# A nanobody against an MmcQ/YjbR family protein

The target is an MmcQ/YjbR family DNA-binding protein from Mucilaginibacter, or possibly one domain of it. The site examined was a largely helical surface, formed by stretches near both ends of the chain, that mixed hydrophobic and charged side chains.

Target sequence: MHTNTLIYLQYIRDIISAMPGTREGICYGTEGFYVQKKLLARMKEDGETLVIHTKTRETWMDIDPETFFITDHYLNSDYILVTLARVQPEDLKKLLGDAWLARAPKTLLKQYLG

Starting nanobody: QVQLQESGGGLVQAGGSLRLSCAASGSLFSVDVQGWYRQAPGKEREFVAGITSDGDLLYADSVKGRFTISRDNAKNTVYLQMNSLKPEDTAVYYCAVINFLPVILSGTRGKRYVYWGQGTQVTVSS

Here is the predicted structure of the unmutated complex.
Amino acid sequence: MHTNTLIYLQYIRDIISAMPGTREGICYGTEGFYVQKKLLARMKEDGETLVIHTKTRETWMDIDPETFFITDHYLNSDYILVTLARVQPEDLKKLLGDAWLARAPKTLLKQYLG
Amino acid sequence: QVQLQESGGGLVQAGGSLRLSCAASGSLFSVDVQGWYRQAPGKEREFVAGITSDGDLLYADSVKGRFTISRDNAKNTVYLQMNSLKPEDTAVYYCAVINFLPVILSGTRGKRYVYWGQGTQVTVSS
Repeated sequence: MHTNTLIYLQYIRDIISAMPGTREGICYGTEGFYVQKKLLARMKEDGETLVIHTKTRETWMDIDPETFFITDHYLNSDYILVTLARVQPEDLKKLLGDAWLARAPKTLLKQYLG
Repeated sequence: QVQLQESGGGLVQAGGSLRLSCAASGSLFSVDVQGWYRQAPGKEREFVAGITSDGDLLYADSVKGRFTISRDNAKNTVYLQMNSLKPEDTAVYYCAVINFLPVILSGTRGKRYVYWGQGTQVTVSS
């Protein structure tokens, strides 16, 4: 385990836990972050790359392809890979918040809207 | 800044229909939901219908099946088609643009940031 992995996980956990209906679990042997039943993000086995659900990955990859990228496994999916050592805190917050908005069930959204 | 221009309110008999429009201008960055709220005399403002940034449609249970929300992205305009109107639908209807993720992420749980239009009166007579 890389020396920074625990720091990354706690930072991600702090962001995720602020959003309604979220939980943490194990996803393929590593930490996964969910809204109810839907995956928002998961840690890669290297402990340095986060996989995040996004519908705007081309925009992120155009901004900074060294930080925001995909591999062939993710080509036909709505996920982006993020290098945690490089990502700016505000960009990570936006990605995680957008993932929550995209995956939160309609009943949860309506309850929060009031 | 965001400016919201509402139109289409008025007086209609029960069972009738109205169509509300809300044209948005200015900066619309980071909009999470566009939609409508309403406030009847002596009551709190309540959510009616909304469209998320991903295009999902949300309705309050009291209007589901009777009201339809839609959006014209080219005109930045949101519409509320109100059918089978009841006297209980009488209220001031407010167009709203909602950003709640920044408030959530800052730790101000349960709060949301809303830009409001001026409101348009809908009156349904029996």

Every structure and binding outcome here was computed, and none was measured. Numbering runs sequentially along each chain rather than by an antibody scheme. All swaps were in the nanobody, and each mutant was built from and compared with the best design so far.

## CDR3 and the target's C-terminal helices

Y59F/F100Y/L101M/I104T was predicted to be severely damaging. Originally, CDR3 residues F100, L101 and I104 had covered a hydrophobic patch including target M19, W100, L101 and Y112, while the Y59 backbone in CDR2 hydrogen-bonded to target K110. Added hydroxyls may have suited the patch poorly, but the mutant had no reliable pose to inspect.

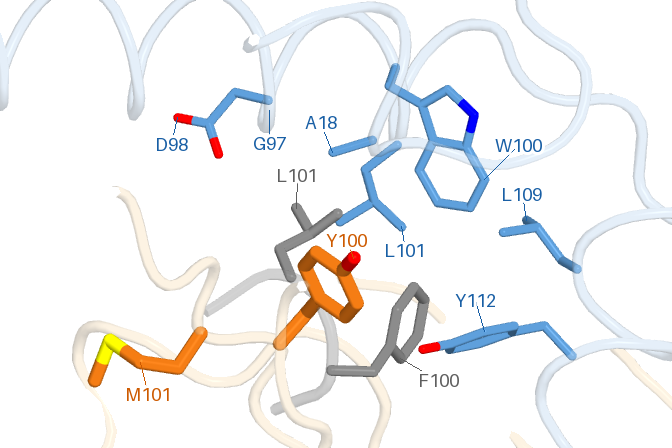
F100Y and L101M laid onto the earlier pose near target W100, L101 and Y112, with old side chains gray, new ones orange and target residues blue. Dashes in these pictures mark polar contacts in a single prediction; some don't hold up in repeat predictions, and the text doesn't count them.

F100G/G110R, both in CDR3, weakened predicted binding. Glycine removed the ring that had rested on target W100, L101 and Y112, and arginine added bulk where G110 had grazed Y112. Lost hydrophobic burial was a plausible cause, although the pose was again uncertain.

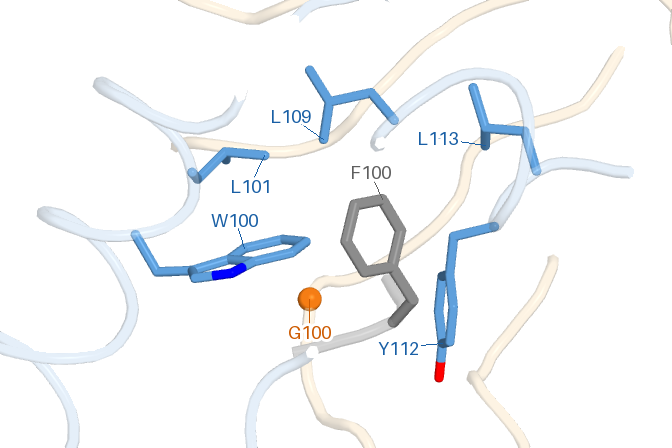
F100G laid onto the earlier pose near target W100, L101 and Y112.

## CDR2 and its neighboring loops

With D32N/L58V, the modelled interaction got stronger, and both swaps were carried forward. In CDR1, N32 only brushed target L101, where aspartate had packed, perhaps sparing a charge an oily environment. In CDR2, L58 had touched target K106 and L109, whereas the shorter valine lay against L109, K110 and L113. Binder S53 also gained a hydrogen bond to target D98, and binder D56 a salt bridge to K55.

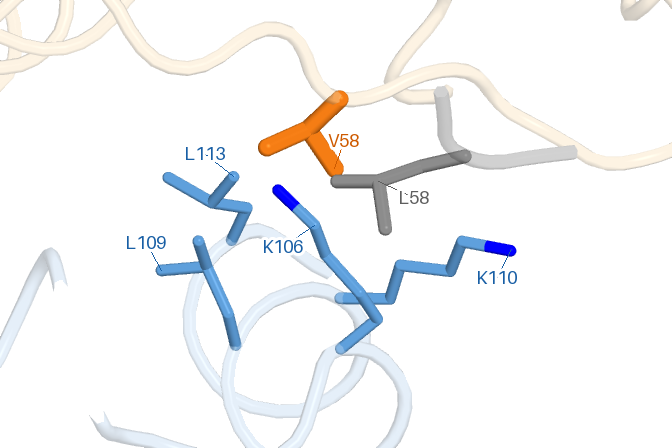
L58V beside target K106, L109, K110 and L113.

Predicted binding fell with N32L/Y59G. Leucine restored packing on target L101, but G59 lost the backbone hydrogen bond to target K110. The D56 salt bridge and F100's contacts with target W100 and Y112 also disappeared. Glycine may have loosened CDR2.

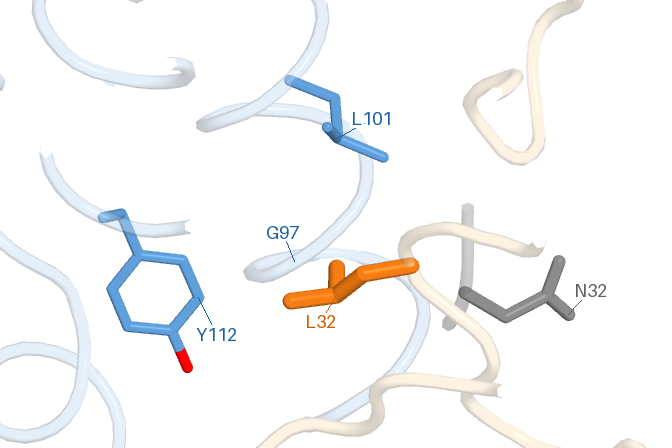
N32L near target G97, L101 and Y112.

S53G/D56G was predicted to be tolerated, leaving the best design so far unchanged. These CDR2 swaps removed the hydrogen bond to target D98 and the salt bridge to K55. Such polar pairs compete with water, which may explain why they added little net benefit.

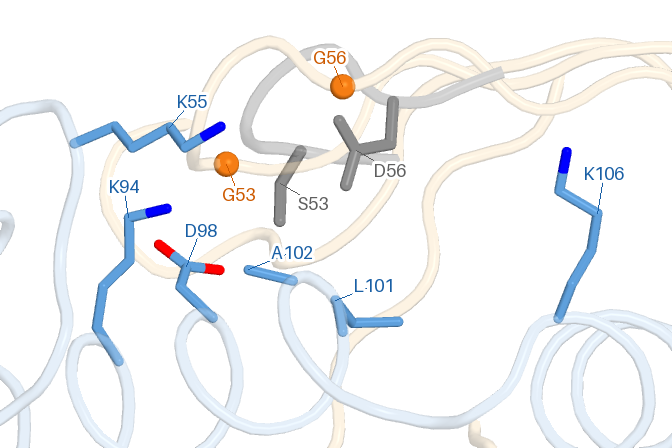
S53G and D56G near target K55 and D98.

L57E/V58Y/F100W/P102T made the modelled interaction weaker. Y58 additionally reached target K106 and binder W100 reached L109, but E57 lost a backbone hydrogen bond to K106, and the S53 and D56 polar contacts vanished. Position 102 made no steady contact as either residue. The larger rings may have displaced CDR2.

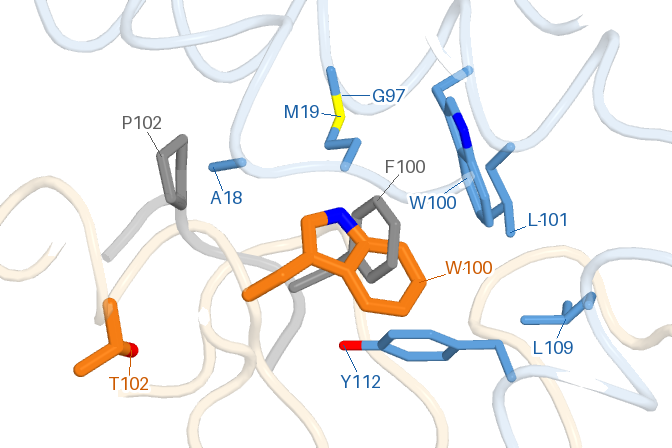
F100W and P102T near target M19, W100, L109 and Y112.

D54S/I98V was predicted to be advantageous and became the best design so far. In CDR2, D54 had hovered near target K55, D98 and A102, and serine now packed on D98, plausibly relieving repulsion between two acids. In CDR3, valine preserved isoleucine's contact with target L113. Neither swap was tried alone.

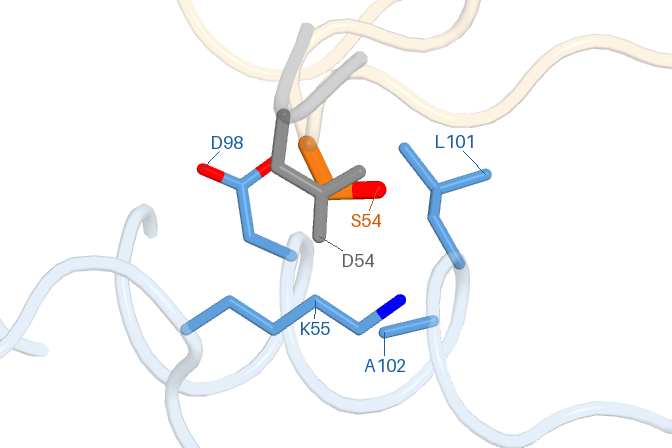
D54S beside target K55, D98 and A102.

## CDR1 and the target's K94 helix

S30T/I104V/G110D/R112S lowered predicted binding and shifted the pose. T30 still packed on target K94, and position 104 remained without steady contact. However, D110 lost glycine's backbone hydrogen bond with target A18, and S112 lost arginine's bonds to the backbone of target Y112 and L113. CDR3 had probably lost useful anchors.

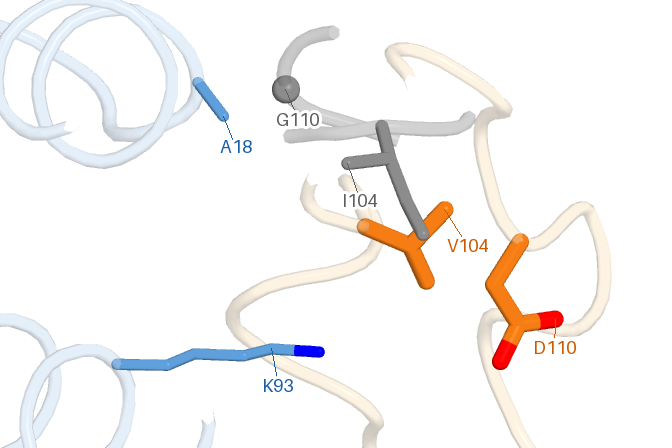
I104V and G110D near target A18 and K93.

The modelled interaction also weakened with V31L/V103I. In CDR1, leucine kept valine's contacts with target K94 and G97 but traded hydrophobic L101 for acidic D98. In CDR3, I103 lost valine's packing on target A18. Both larger side chains seemed to fit less well.

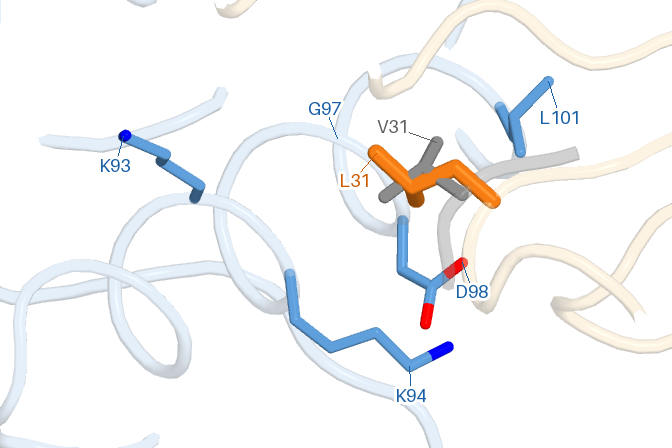
V31L near target K94, G97, D98 and L101.

V31T/I104D was predicted to be damaging. Threonine retained target G97 and L101 but left K94, while D104 only grazed target K93, where isoleucine had made no steady contact. Added polarity near hydrophobic surface may have been costly, though the contacts offered little explanation.

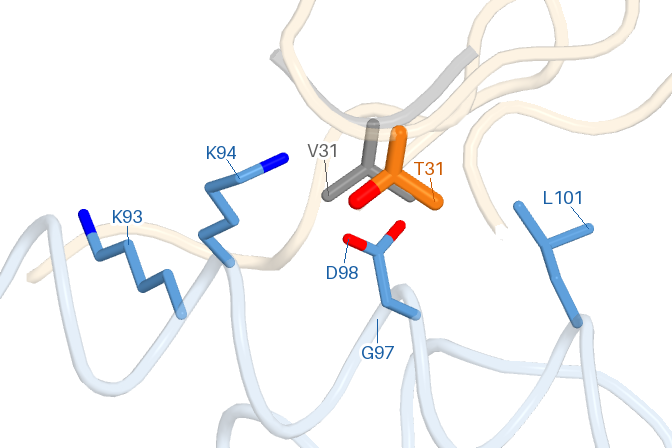
V31T near target K94, G97 and L101.

With S53G/Y59P, predicted binding was much weaker. G53 lost the hydrogen bond to target D98, and the S54–D98 and G110–A18 contacts with the target also went. Because S53G had been tolerated in an earlier mutant, proline was the likelier cause. It kept the backbone bond to target K110 but may have strained the binder's strand.

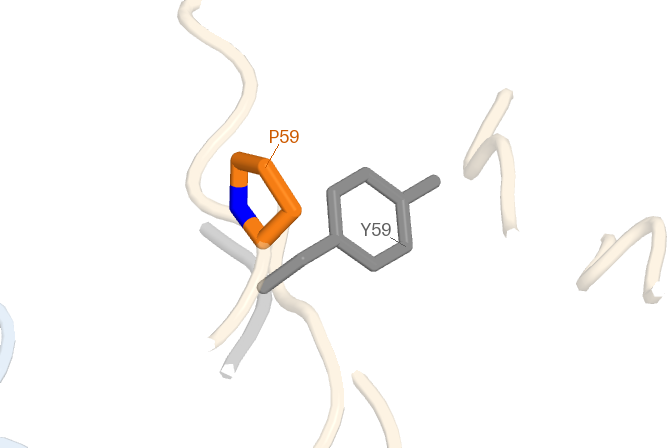
Y59P, with no target residue close enough to be drawn.

## CDR3 and the target's N-terminal helix

L28I/N99D/F100M/L105G made predicted binding much stronger, and all four swaps were carried forward. Positions 28 and 99 had no steady target contact before or after. M100 kept phenylalanine's packing on target L101 and Y112, exchanged W100 for L113, and added a backbone hydrogen bond to Y112. G105 formed a backbone bond with target D14, where leucine had made no steady contact, and binder L101 settled onto target A18 and M19. Flexible methionine and glycine may have let CDR3 lie closer, but no swap could be credited individually.

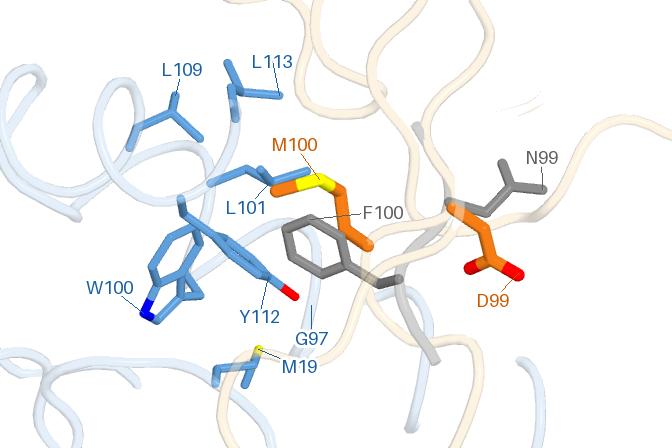
F100M and N99D near target L101, Y112 and L113.

L57Y/G110E weakened the modelled interaction. Tyrosine, like leucine, scarcely reached target K106, while E110 lost the backbone bond with target A18. Binder M100 lost its bond to Y112, and binder I104 left Y11. A side chain at 110 probably disturbed the loop's shape.

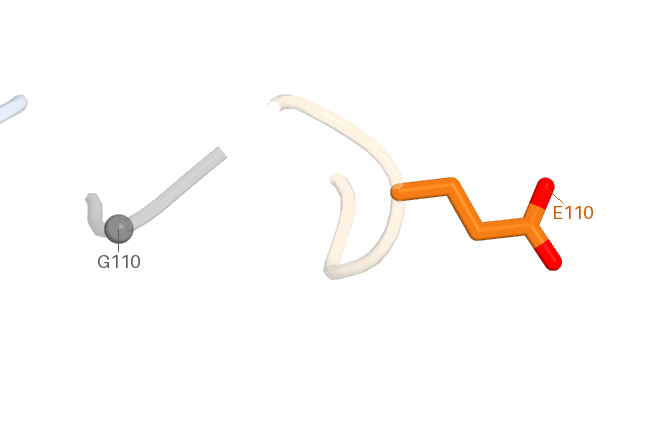
G110E, with the old binder laid onto the new pose and no target residue close enough to be drawn.

Predicted binding dropped with V31Y/I104H/T108F/R109D, and the pose moved. F108 spread over target Y11, D14, I15, A18 and K93, where threonine had only brushed A18, but H104 lost isoleucine's packing on Y11, D14 and I15. D109 lost arginine's hydrogen bonds to target S17, M19 and T22, and Y31 exchanged packing on G97 for a backbone bond to K94. The new ring apparently did not repay these losses.

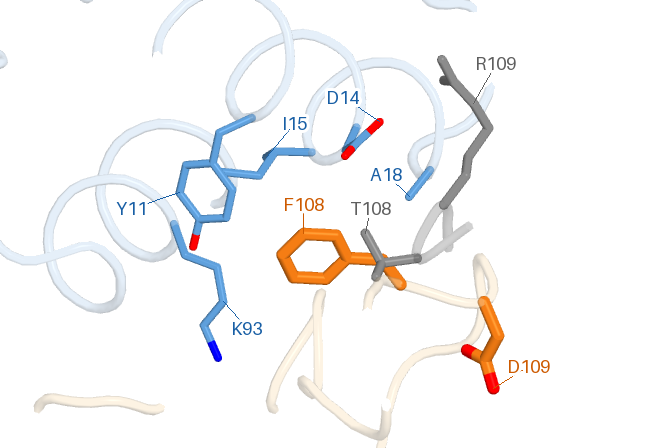
T108F and R109D near target Y11, I15 and A18, with the old binder laid onto the new pose.

M100W/R109W was predicted to be highly damaging. Binder W100 retained only packing on target Y112, and W109 replaced arginine's hydrogen bonds with packing on target A18. Binder L101 also left A18 and M19, suggesting that the bulky rings pushed CDR3 out of place.

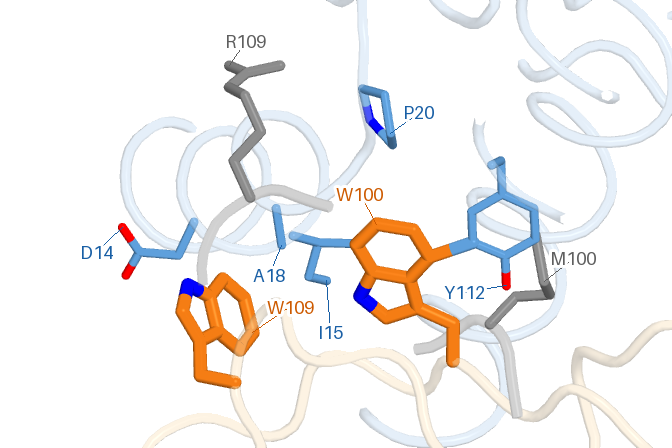
R109W and M100W near target A18 and Y112, with the old binder laid onto the new pose.

S30G/R109L left predicted binding about the same and was not retained. G30 exchanged serine's contacts with target E90 and K94 for a backbone bond to K93. In a shifted pose, L109 of the binder packed on target Y11, D14 and I15, perhaps compensating for arginine's lost hydrogen bonds.

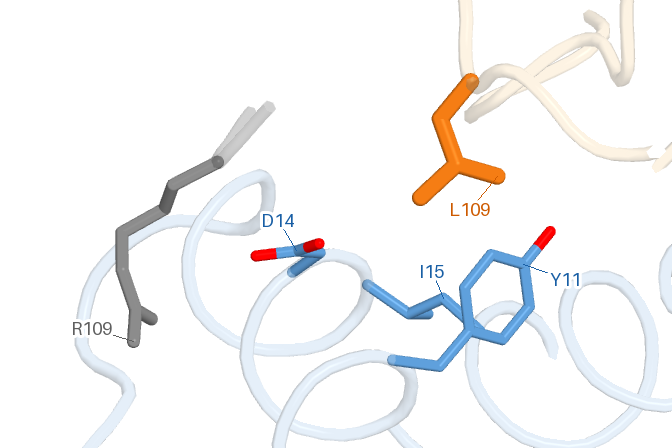
R109L near target Y11, D14 and I15, with the old binder laid onto the new pose.

## CDR2 and the target's K55 loop

The modelled interaction got far weaker with D56E/T108S/G110R/K111L. E56 packed on target A102 instead of pairing with K55, and S108 lost a light touch on A18. R110 and L111 lost backbone bonds to target A18 and Y112, respectively. Since removing the salt bridge had been tolerated earlier, disruption of CDR3 seemed the larger problem.

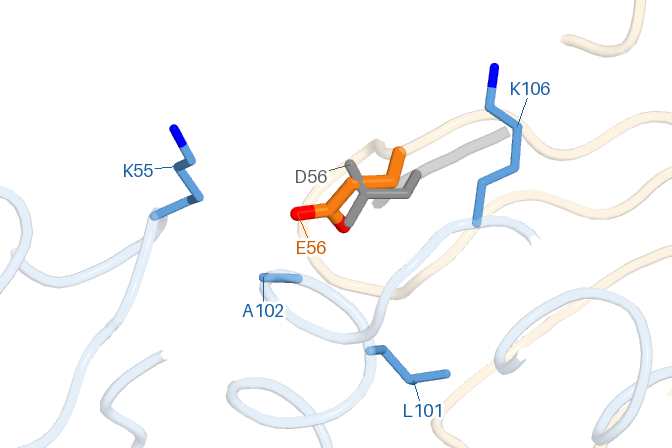
D56E near target K55 and A102.

S30G/D56E gave weaker predicted binding. E56 kept the K55 salt bridge and added target A102, while G30 kept the backbone bond to target K94 but lost E90. Farther away, binder M100, L101 and I104 lost target L113, A18 and Y11, respectively. The longer acid may have tilted the binder, although its effect was not isolated.

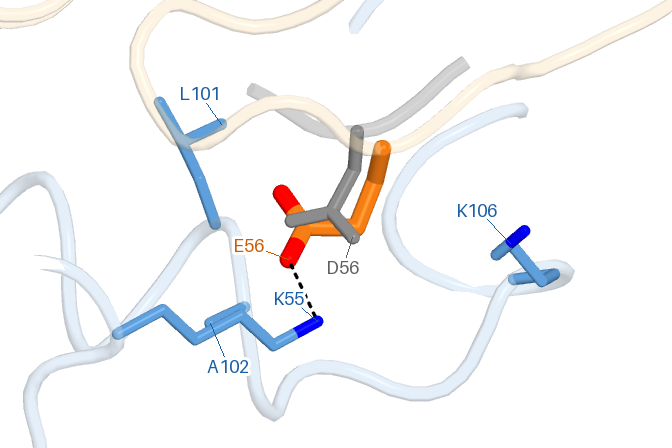
D56E beside target K55, A102 and K106.

## What the target wants from a binder

The best design overall carried L28I/D32N/D54S/L58V/I98V/N99D/F100M/L105G. Its modelled interface was confident, and its predicted binding was much stronger than the start's.

Final nanobody: QVQLQESGGGLVQAGGSLRLSCAASGSIFSVNVQGWYRQAPGKEREFVAGITSSGDLVYADSVKGRFTISRDNAKNTVYLQMNSLKPEDTAVYYCAVVDMLPVIGSGTRGKRYVYWGQGTQVTVSS

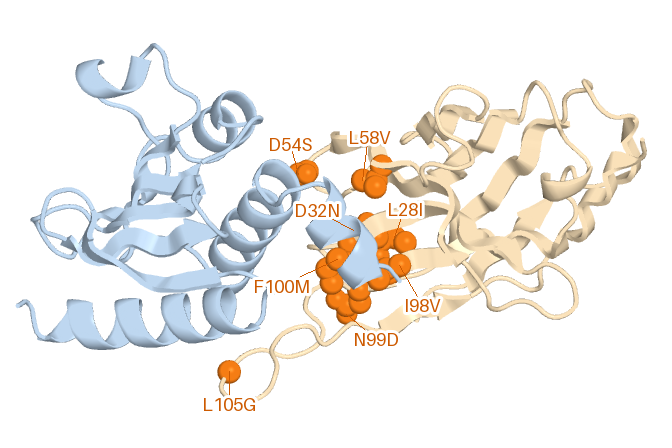
The whole final complex, with the target pale blue, the binder pale orange and side chains differing from the start as orange spheres.

The predictions favored moderately sized hydrophobic side chains over target L101, L109, Y112 and L113, supplied by binder V33, F47, V58, V98 and M100. Binder L101 and I104 extended this cover toward target A18, M19, Y11 and I15.

They also favored a CDR3 able to make backbone hydrogen bonds, with glycine at binder 105 and 110 meeting target D14 and A18. Binder Y37, K111 and R112 held the backbone of target Y112 and L113, while Y59 and D61 engaged target K110. Small neutral residues suited binder 31 and 54, the latter facing target D98. The K55 salt bridge and binder R109 appeared replaceable.

The predictions disfavored mutants with tryptophan, tyrosine or glycine at binder 100, charged residues at 110, glutamate at 56, or replacements for V31 or Y59. Because swaps always came in groups, these preferences remained inferences.